Engineer: The target is a DUF4224 domain-containing protein from Burkholderiaceae.

Target sequence: MAVLTNNELKELTGGLVQGAAQRRWIKKQLGIDAPVKVDGHPVITWEQVNRGPVKGNQGRTEPRWSVAA

Starting minibinder: SAAEDEEDLADIILDYLTALKDDPDLRDTIRAHLTDLAEDLGMSPTQITEMLRIIDEGAAAVLAKVTPDNADREIRREARRLAREIMRRARAAS

In silico complex, binder last:
Amino acid sequence: MAVLTNNELKELTGGLVQGAAQRRWIKKQLGIDAPVKVDGHPVITWEQVNRGPVKGNQGRTEPRWSVAA
Amino acid sequence: SAAEDEEDLADIILDYLTALKDDPDLRDTIRAHLTDLAEDLGMSPTQITEMLRIIDEGAAAVLAKVTPDNADREIRREARRLAREIMRRARAAS
Repeated sequence: MAVLTNNELKELTGGLVQGAAQRRWIKKQLGIDAPVKVDGHPVITWEQVNRGPVKGNQGRTEPRWSVAA
Repeated sequence: SAAEDEEDLADIILDYLTALKDDPDLRDTIRAHLTDLAEDLGMSPTQITEMLRIIDEGAAAVLAKVTPDNADREIRREARRLAREIMRRARAAS
């Protein structure tokens, strides 16, 4: 439903700010080929994030988007 | 491809250098991203240690020289240079 802001993308990906780095992380960790906006950042919704990785990625890699530093 | 791998590395190094300047609490988190990519590229633990040393030396040098007016440009240039050098060394060692 709501798309992640650039700050939320940074939190999700564990500190990555470059849109290409964020998109690579999202593809690897969540299995999603997110489209990118003109500013280079991926478009992904909280529904997608909360649903979890697309099939084949579950249980392999620990989430990195937790609020714990 | 090797060109795509170099670009992927440059993007994460760029985030690392920027974090060291602007948000140093992210240092260790982004170092983890660097090691994860290096592992995906097939680097050995010795290569990863050398990579991180090269990046930290480049970071110290570039950050000591930037000004507010040129920081973005100089950090981007350094990230690309470091990625290129690291990929060259990784290929030479294989």

Analyst: All structures and outcomes here come from computed predictions, not from measurements.

Engineer: The first mutant changes binder Asp40 to Ala. This helix 2 aspartate forms salt bridges with target Arg24 and Lys28. What happens?

Analyst: Predicted affinity falls sharply, and the model finds no reliable pose. Alanine cannot pair with either positive side chain, which probably explains the loss. The starting design remains the parent, the best so far and the basis for the next mutant.

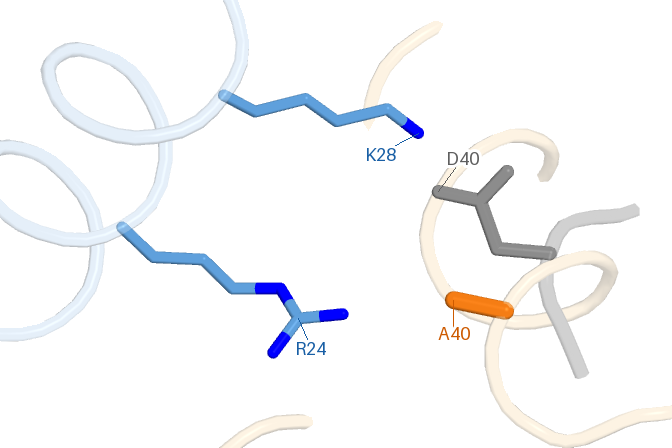
Binder Asp40 to Ala, with the old side chain gray, the new one orange, and target Arg24 and Lys28 blue. These views use one predicted model apiece and draw its polar contacts as dashes; the text follows the consensus of the predictions, so the two can differ.

Engineer: What about Asp15 to Tyr with His33 to Ile? Asp15, in helix 1, lies against target Leu16, Val17 and Gln18, hydrogen bonding to the Val17 and Gln18 backbone and the Gln18 side chain. His33, in helix 2, touches target Leu16 and hydrogen bonds to the Thr13 and Gly14 backbone.

Analyst: This mutant is predicted to bind far worse, with no dependable placement. Both sets of bonds to the target loop are probably disrupted, though the effects cannot be separated.

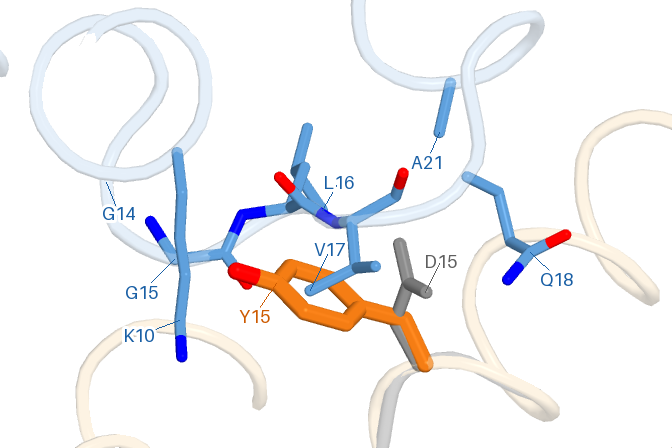
Binder Asp15 to Tyr, overlaid on the parent's pose near target Leu16, Val17 and Gln18.

Engineer: And changing only that histidine, His33 to Ala?

Analyst: Predicted binding is greatly reduced, and the pose becomes uncertain. A methyl side chain cannot hydrogen bond to the target backbone and offers target Leu16 little surface, suggesting that the histidine is an anchor.

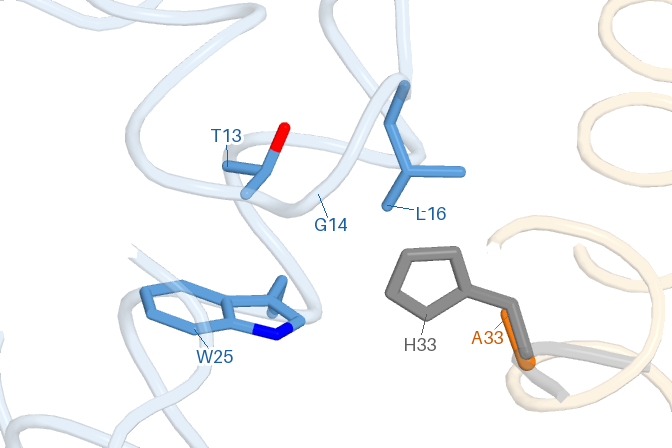
Binder His33 to Ala, overlaid on the parent's pose near target Thr13, Gly14, Leu16 and Trp25.

Engineer: Ile12, in helix 1, only grazes target Leu16 and Ala21. How does Ile12 to Trp fare?

Analyst: By the model, it is much less likely to bind. No convincing complex emerges to show why, but the bulky indole may not fit between the helix and the target.

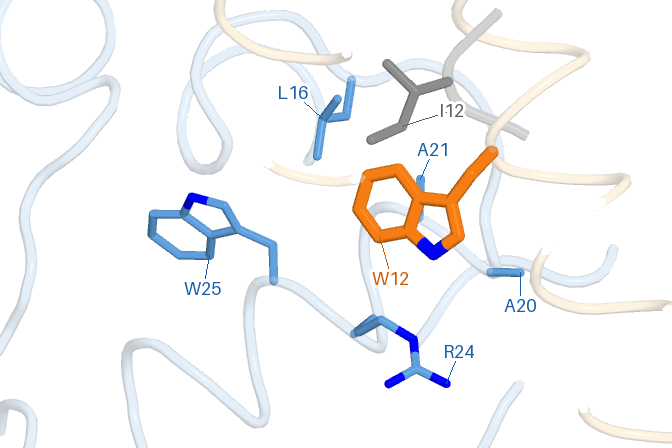
Binder Ile12 to Trp, with target Leu16, Ala21, Arg24 and Trp25.

Engineer: Asp8, also in helix 1, rests against target Arg24 and forms a salt bridge with it. What does Asp8 to Glu do?

Analyst: Predicted affinity decreases. Glu8 still touches target Arg24 but pairs with Lys28 instead, and binder Asp40 loses its bridge to Arg24. The extra methylene seems to rearrange the charge network unfavorably.

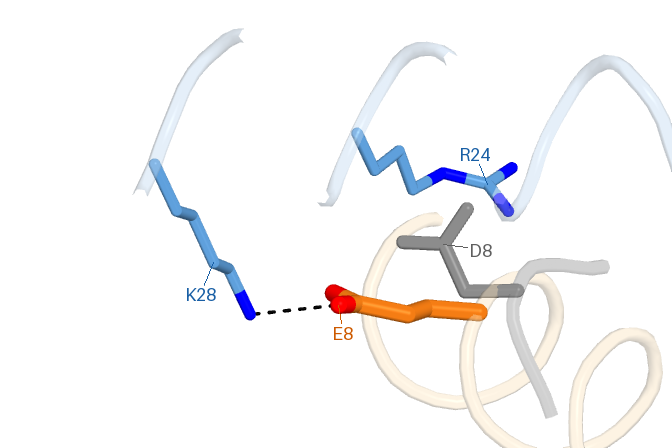
Binder Asp8 to Glu, with target Arg24 and Lys28.

Engineer: Back at the aspartate that bonds to target Val17 and Gln18, what about Asp15 to Ile?

Analyst: Predicted binding is essentially unchanged, and the parent stays. However, the binder sits differently, with Ile15 against target Pro35, Val43, Ile44 and Gln48. That mostly hydrophobic patch may suit isoleucine, so the result does not show that it can replace aspartate at the original site.

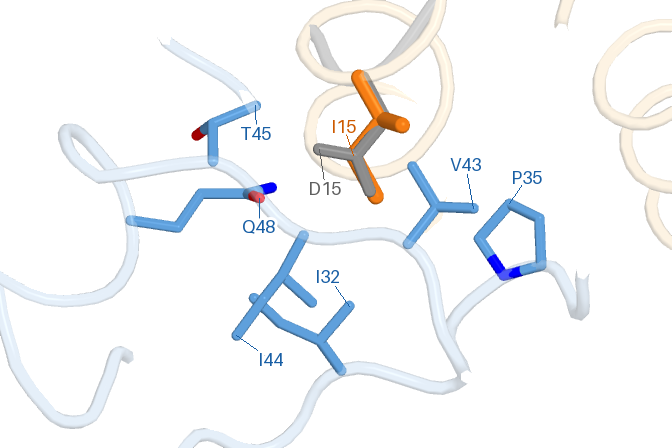
Binder Asp15 to Ile, with the parent overlaid on the new pose near target Pro35, Val43, Ile44 and Gln48.

Engineer: And Asp8 to Tyr, at the helix 1 contact with target Arg24?

Analyst: Predicted affinity falls steeply, leaving no trustworthy pose. Tyrosine removes the negative charge and adds bulk beside the arginine, and either could be responsible.

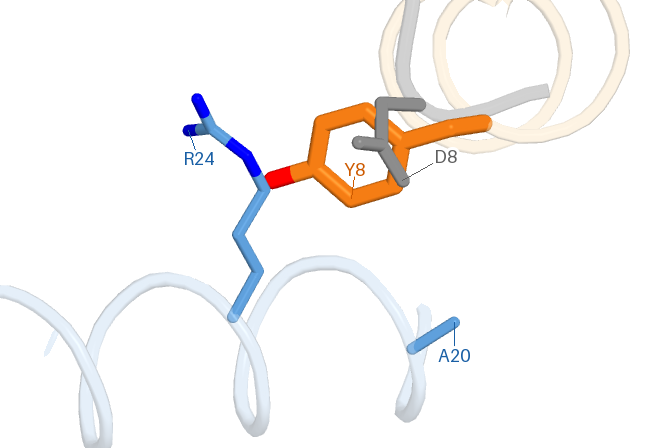
Binder Asp8 to Tyr, overlaid on the parent's pose near target Ala20 and Arg24.

Engineer: Next is Asp15 to Glu with Leu37 to Gly. Asp15 holds the target loop, while Leu37, in helix 2, leans on target Arg24.

Analyst: The pair is predicted to bind much worse, and its placement is unresolved. Glutamate may overreach the loop backbone, while glycine removes packing and can destabilize a helix. This mutant alone cannot apportion the loss.

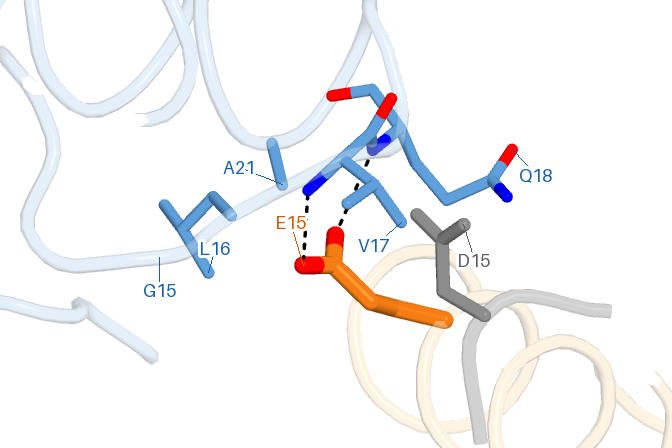
Binder Asp15 to Glu, with target Leu16, Val17 and Gln18.

Engineer: What about Asp8 to Ser with Asp40 to Ser? Both aspartates pair with target Arg24, and Asp40 also with Lys28.

Analyst: Predicted binding is strongly reduced, with no clear docking position. Serine is polar but short and neutral, so it is probably a poor partner for this positive patch.

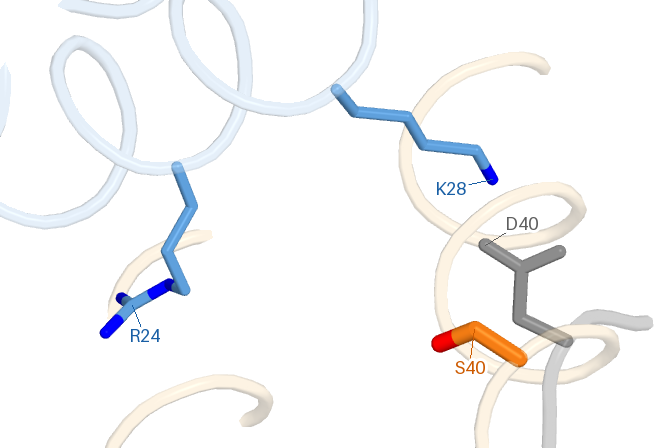
Binder Asp40 to Ser, with target Arg24 and Lys28.

Engineer: Asp23, in a binder loop, forms a salt bridge with target Lys10. What follows from Asp23 to Glu?

Analyst: Predicted affinity rises, and this mutant becomes the parent. Glu23 makes the same bridge, so the contacts alone do not explain the gain. Its longer reach may let it meet the lysine with less strain.

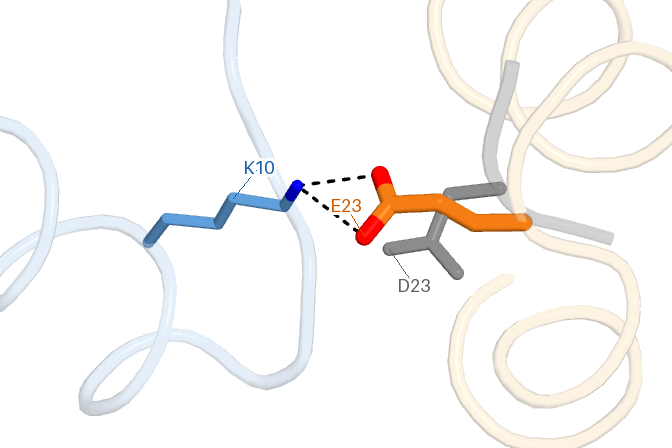
Binder Asp23 to Glu, with target Lys10.

Engineer: How about Asp11 to Tyr with Asp40 to Tyr? Asp11, in helix 1, touches target Gln18, and Asp40 bridges to target Arg24 and Lys28.

Analyst: Predicted binding is reduced. Tyr11 contacts target Gln18 and Ala20, Tyr40 only brushes Arg24, and binder Asp15 loses its hydrogen bond to the Gln18 side chain. The missing Asp40 bridges are a plausible cause, though neither change is isolated.

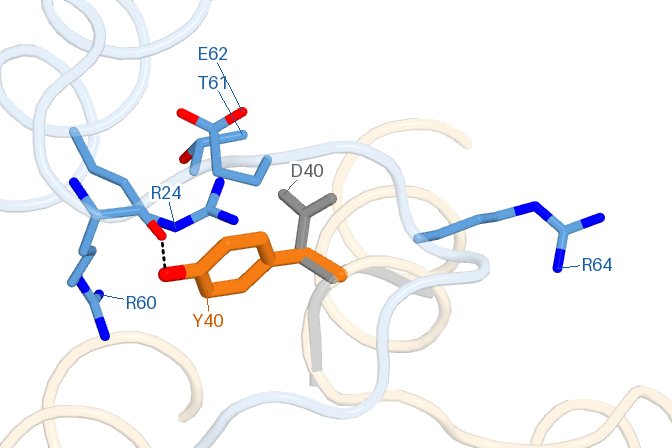
Binder Asp40 to Tyr, with the parent overlaid on the new pose near target Arg24, Arg60, Thr61, Glu62 and Arg64.

Engineer: And Asp15 to Met with Glu23 to Leu? These acids engage the target's loop backbone and Lys10, respectively.

Analyst: The model makes this mutant far less likely to bind and cannot place it reliably. Neither hydrophobic side chain can reproduce those polar interactions, so both changes may contribute.

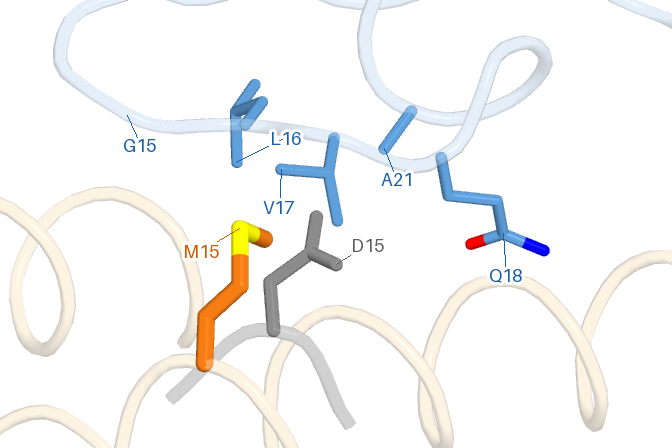
Binder Asp15 to Met, with target Leu16, Val17 and Gln18.

Engineer: What of Asp11 to Phe with Leu37 to Tyr? In this parent, Asp11 touches target Gln18, and Leu37 just skims target Arg24.

Analyst: Predicted affinity decreases. The pose shifts, with Phe11 against target Gln18 and Ala20 and Tyr37 against Arg24, and binder Asp15 again loses its bond to the Gln18 side chain. One or both rings may nudge the binder out of a better fit.

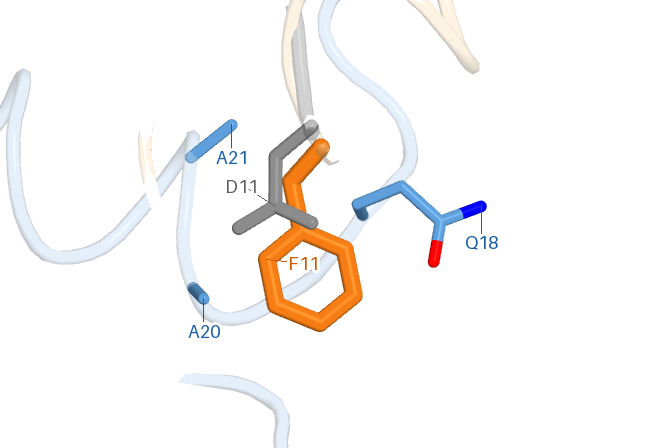
Binder Asp11 to Phe, with target Gln18, Ala20 and Ala21.

Engineer: What does Asp15 to Glu do by itself, at the contact with target Leu16, Val17 and Gln18?

Analyst: It is predicted to bind far worse, without a credible pose. The charge is preserved, so the bonds to the target backbone probably depend on aspartate's shorter reach. The parent keeps Asp15.

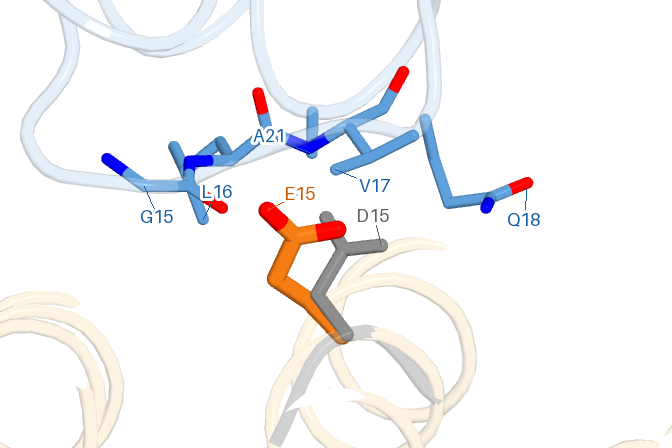
Binder Asp15 to Glu, overlaid on the parent's pose near target Leu16, Val17 and Gln18.

Engineer: Next is Asp5 to Glu with Asp11 to Ala, both in helix 1. Asp5 has no lasting target contact, and Asp11 touches target Gln18.

Analyst: Predicted binding is improved, and both changes join Glu23 in the parent. Ala11 still touches Gln18, while binder Asp36 gains a salt bridge with target Arg24 and contact with Lys28. A small, helix-favoring alanine may help the binder settle, though Glu5 could also contribute. Binder Asp15 loses its bond to the Gln18 side chain here too, so that bond appears dispensable.

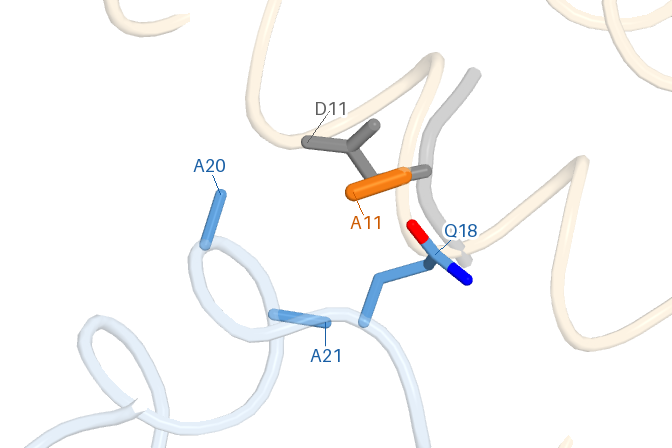
Binder Asp11 to Ala, with target Gln18, Ala20 and Ala21.

Engineer: And Leu37 to Ile with Arg80 to Gln? Leu37 now rests on target Arg24, while Arg80, in helix 4, makes no consistent target contact.

Analyst: Predicted affinity increases, and both changes are kept. Ile37 still rests on Arg24 and Gln80 gains no steady partner, so the contacts leave the gain unexplained. Isoleucine may fit better, or shedding a positive charge may favor approach to a basic site.

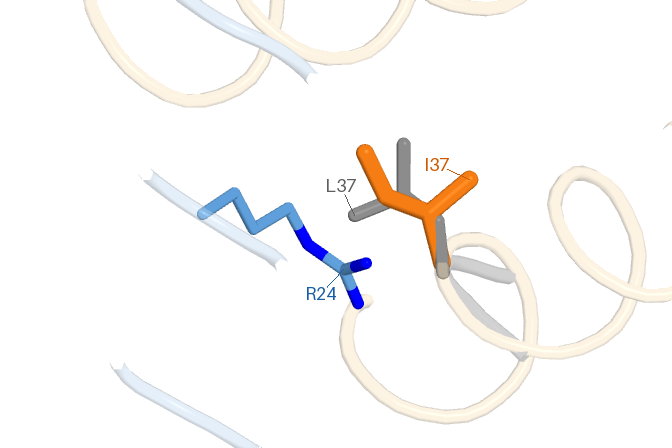
Binder Leu37 to Ile, with target Arg24.

Engineer: Which design ranks highest overall?

Analyst: That mutant does, carrying Asp5 to Glu, Asp11 to Ala, Asp23 to Glu, Leu37 to Ile and Arg80 to Gln. It is predicted to bind far better than the start, with a confidently modelled interface.

Final sequence: SAAEEEEDLAAIILDYLTALKDEPDLRDTIRAHLTDIAEDLGMSPTQITEMLRIIDEGAAAVLAKVTPDNADREIRREAQRLAREIMRRARAAS

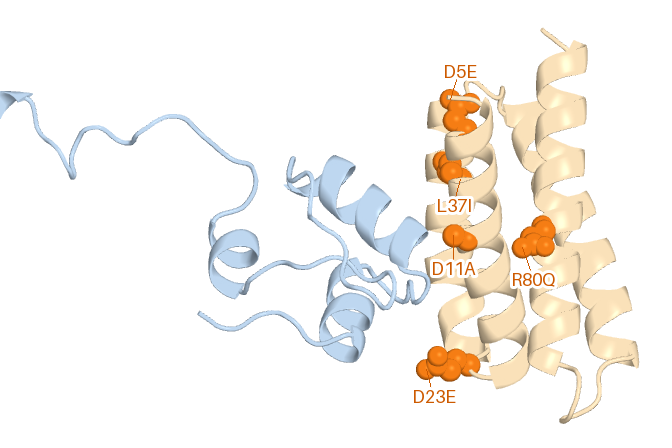
The whole final complex, with the target pale blue, the binder pale orange, and side chains that differ from the start as orange spheres.

Engineer: What does this target want from a binder?

Analyst: The predictions favor precise hydrogen bonding to the target's loop backbone, from binder Asp15 to Val17 and Gln18 and from binder His33 to Thr13 and Gly14, with both also touching target Leu16. They favor acids opposite the target's basic residues: Asp36 and Asp40 facing Arg24 and Lys28, a short Asp8 beside Arg24, and a longer Glu23 facing Lys10. Modest nonpolar side chains complete the fit, with binder Ala11, Ile12 and Leu14 around target Gln18 and Ala21, and Ile37 on Arg24, although Ala11 and Ile37 each come with a second change.

The predictions argue against neutralizing the anchoring acids, trimming His33 or lengthening Asp8 or Asp15. Aromatic rings fare poorly at binder positions 8 and 12 and, in paired changes, at 11, 15, 37 and 40. At this site, they favor matching side-chain length as carefully as charge.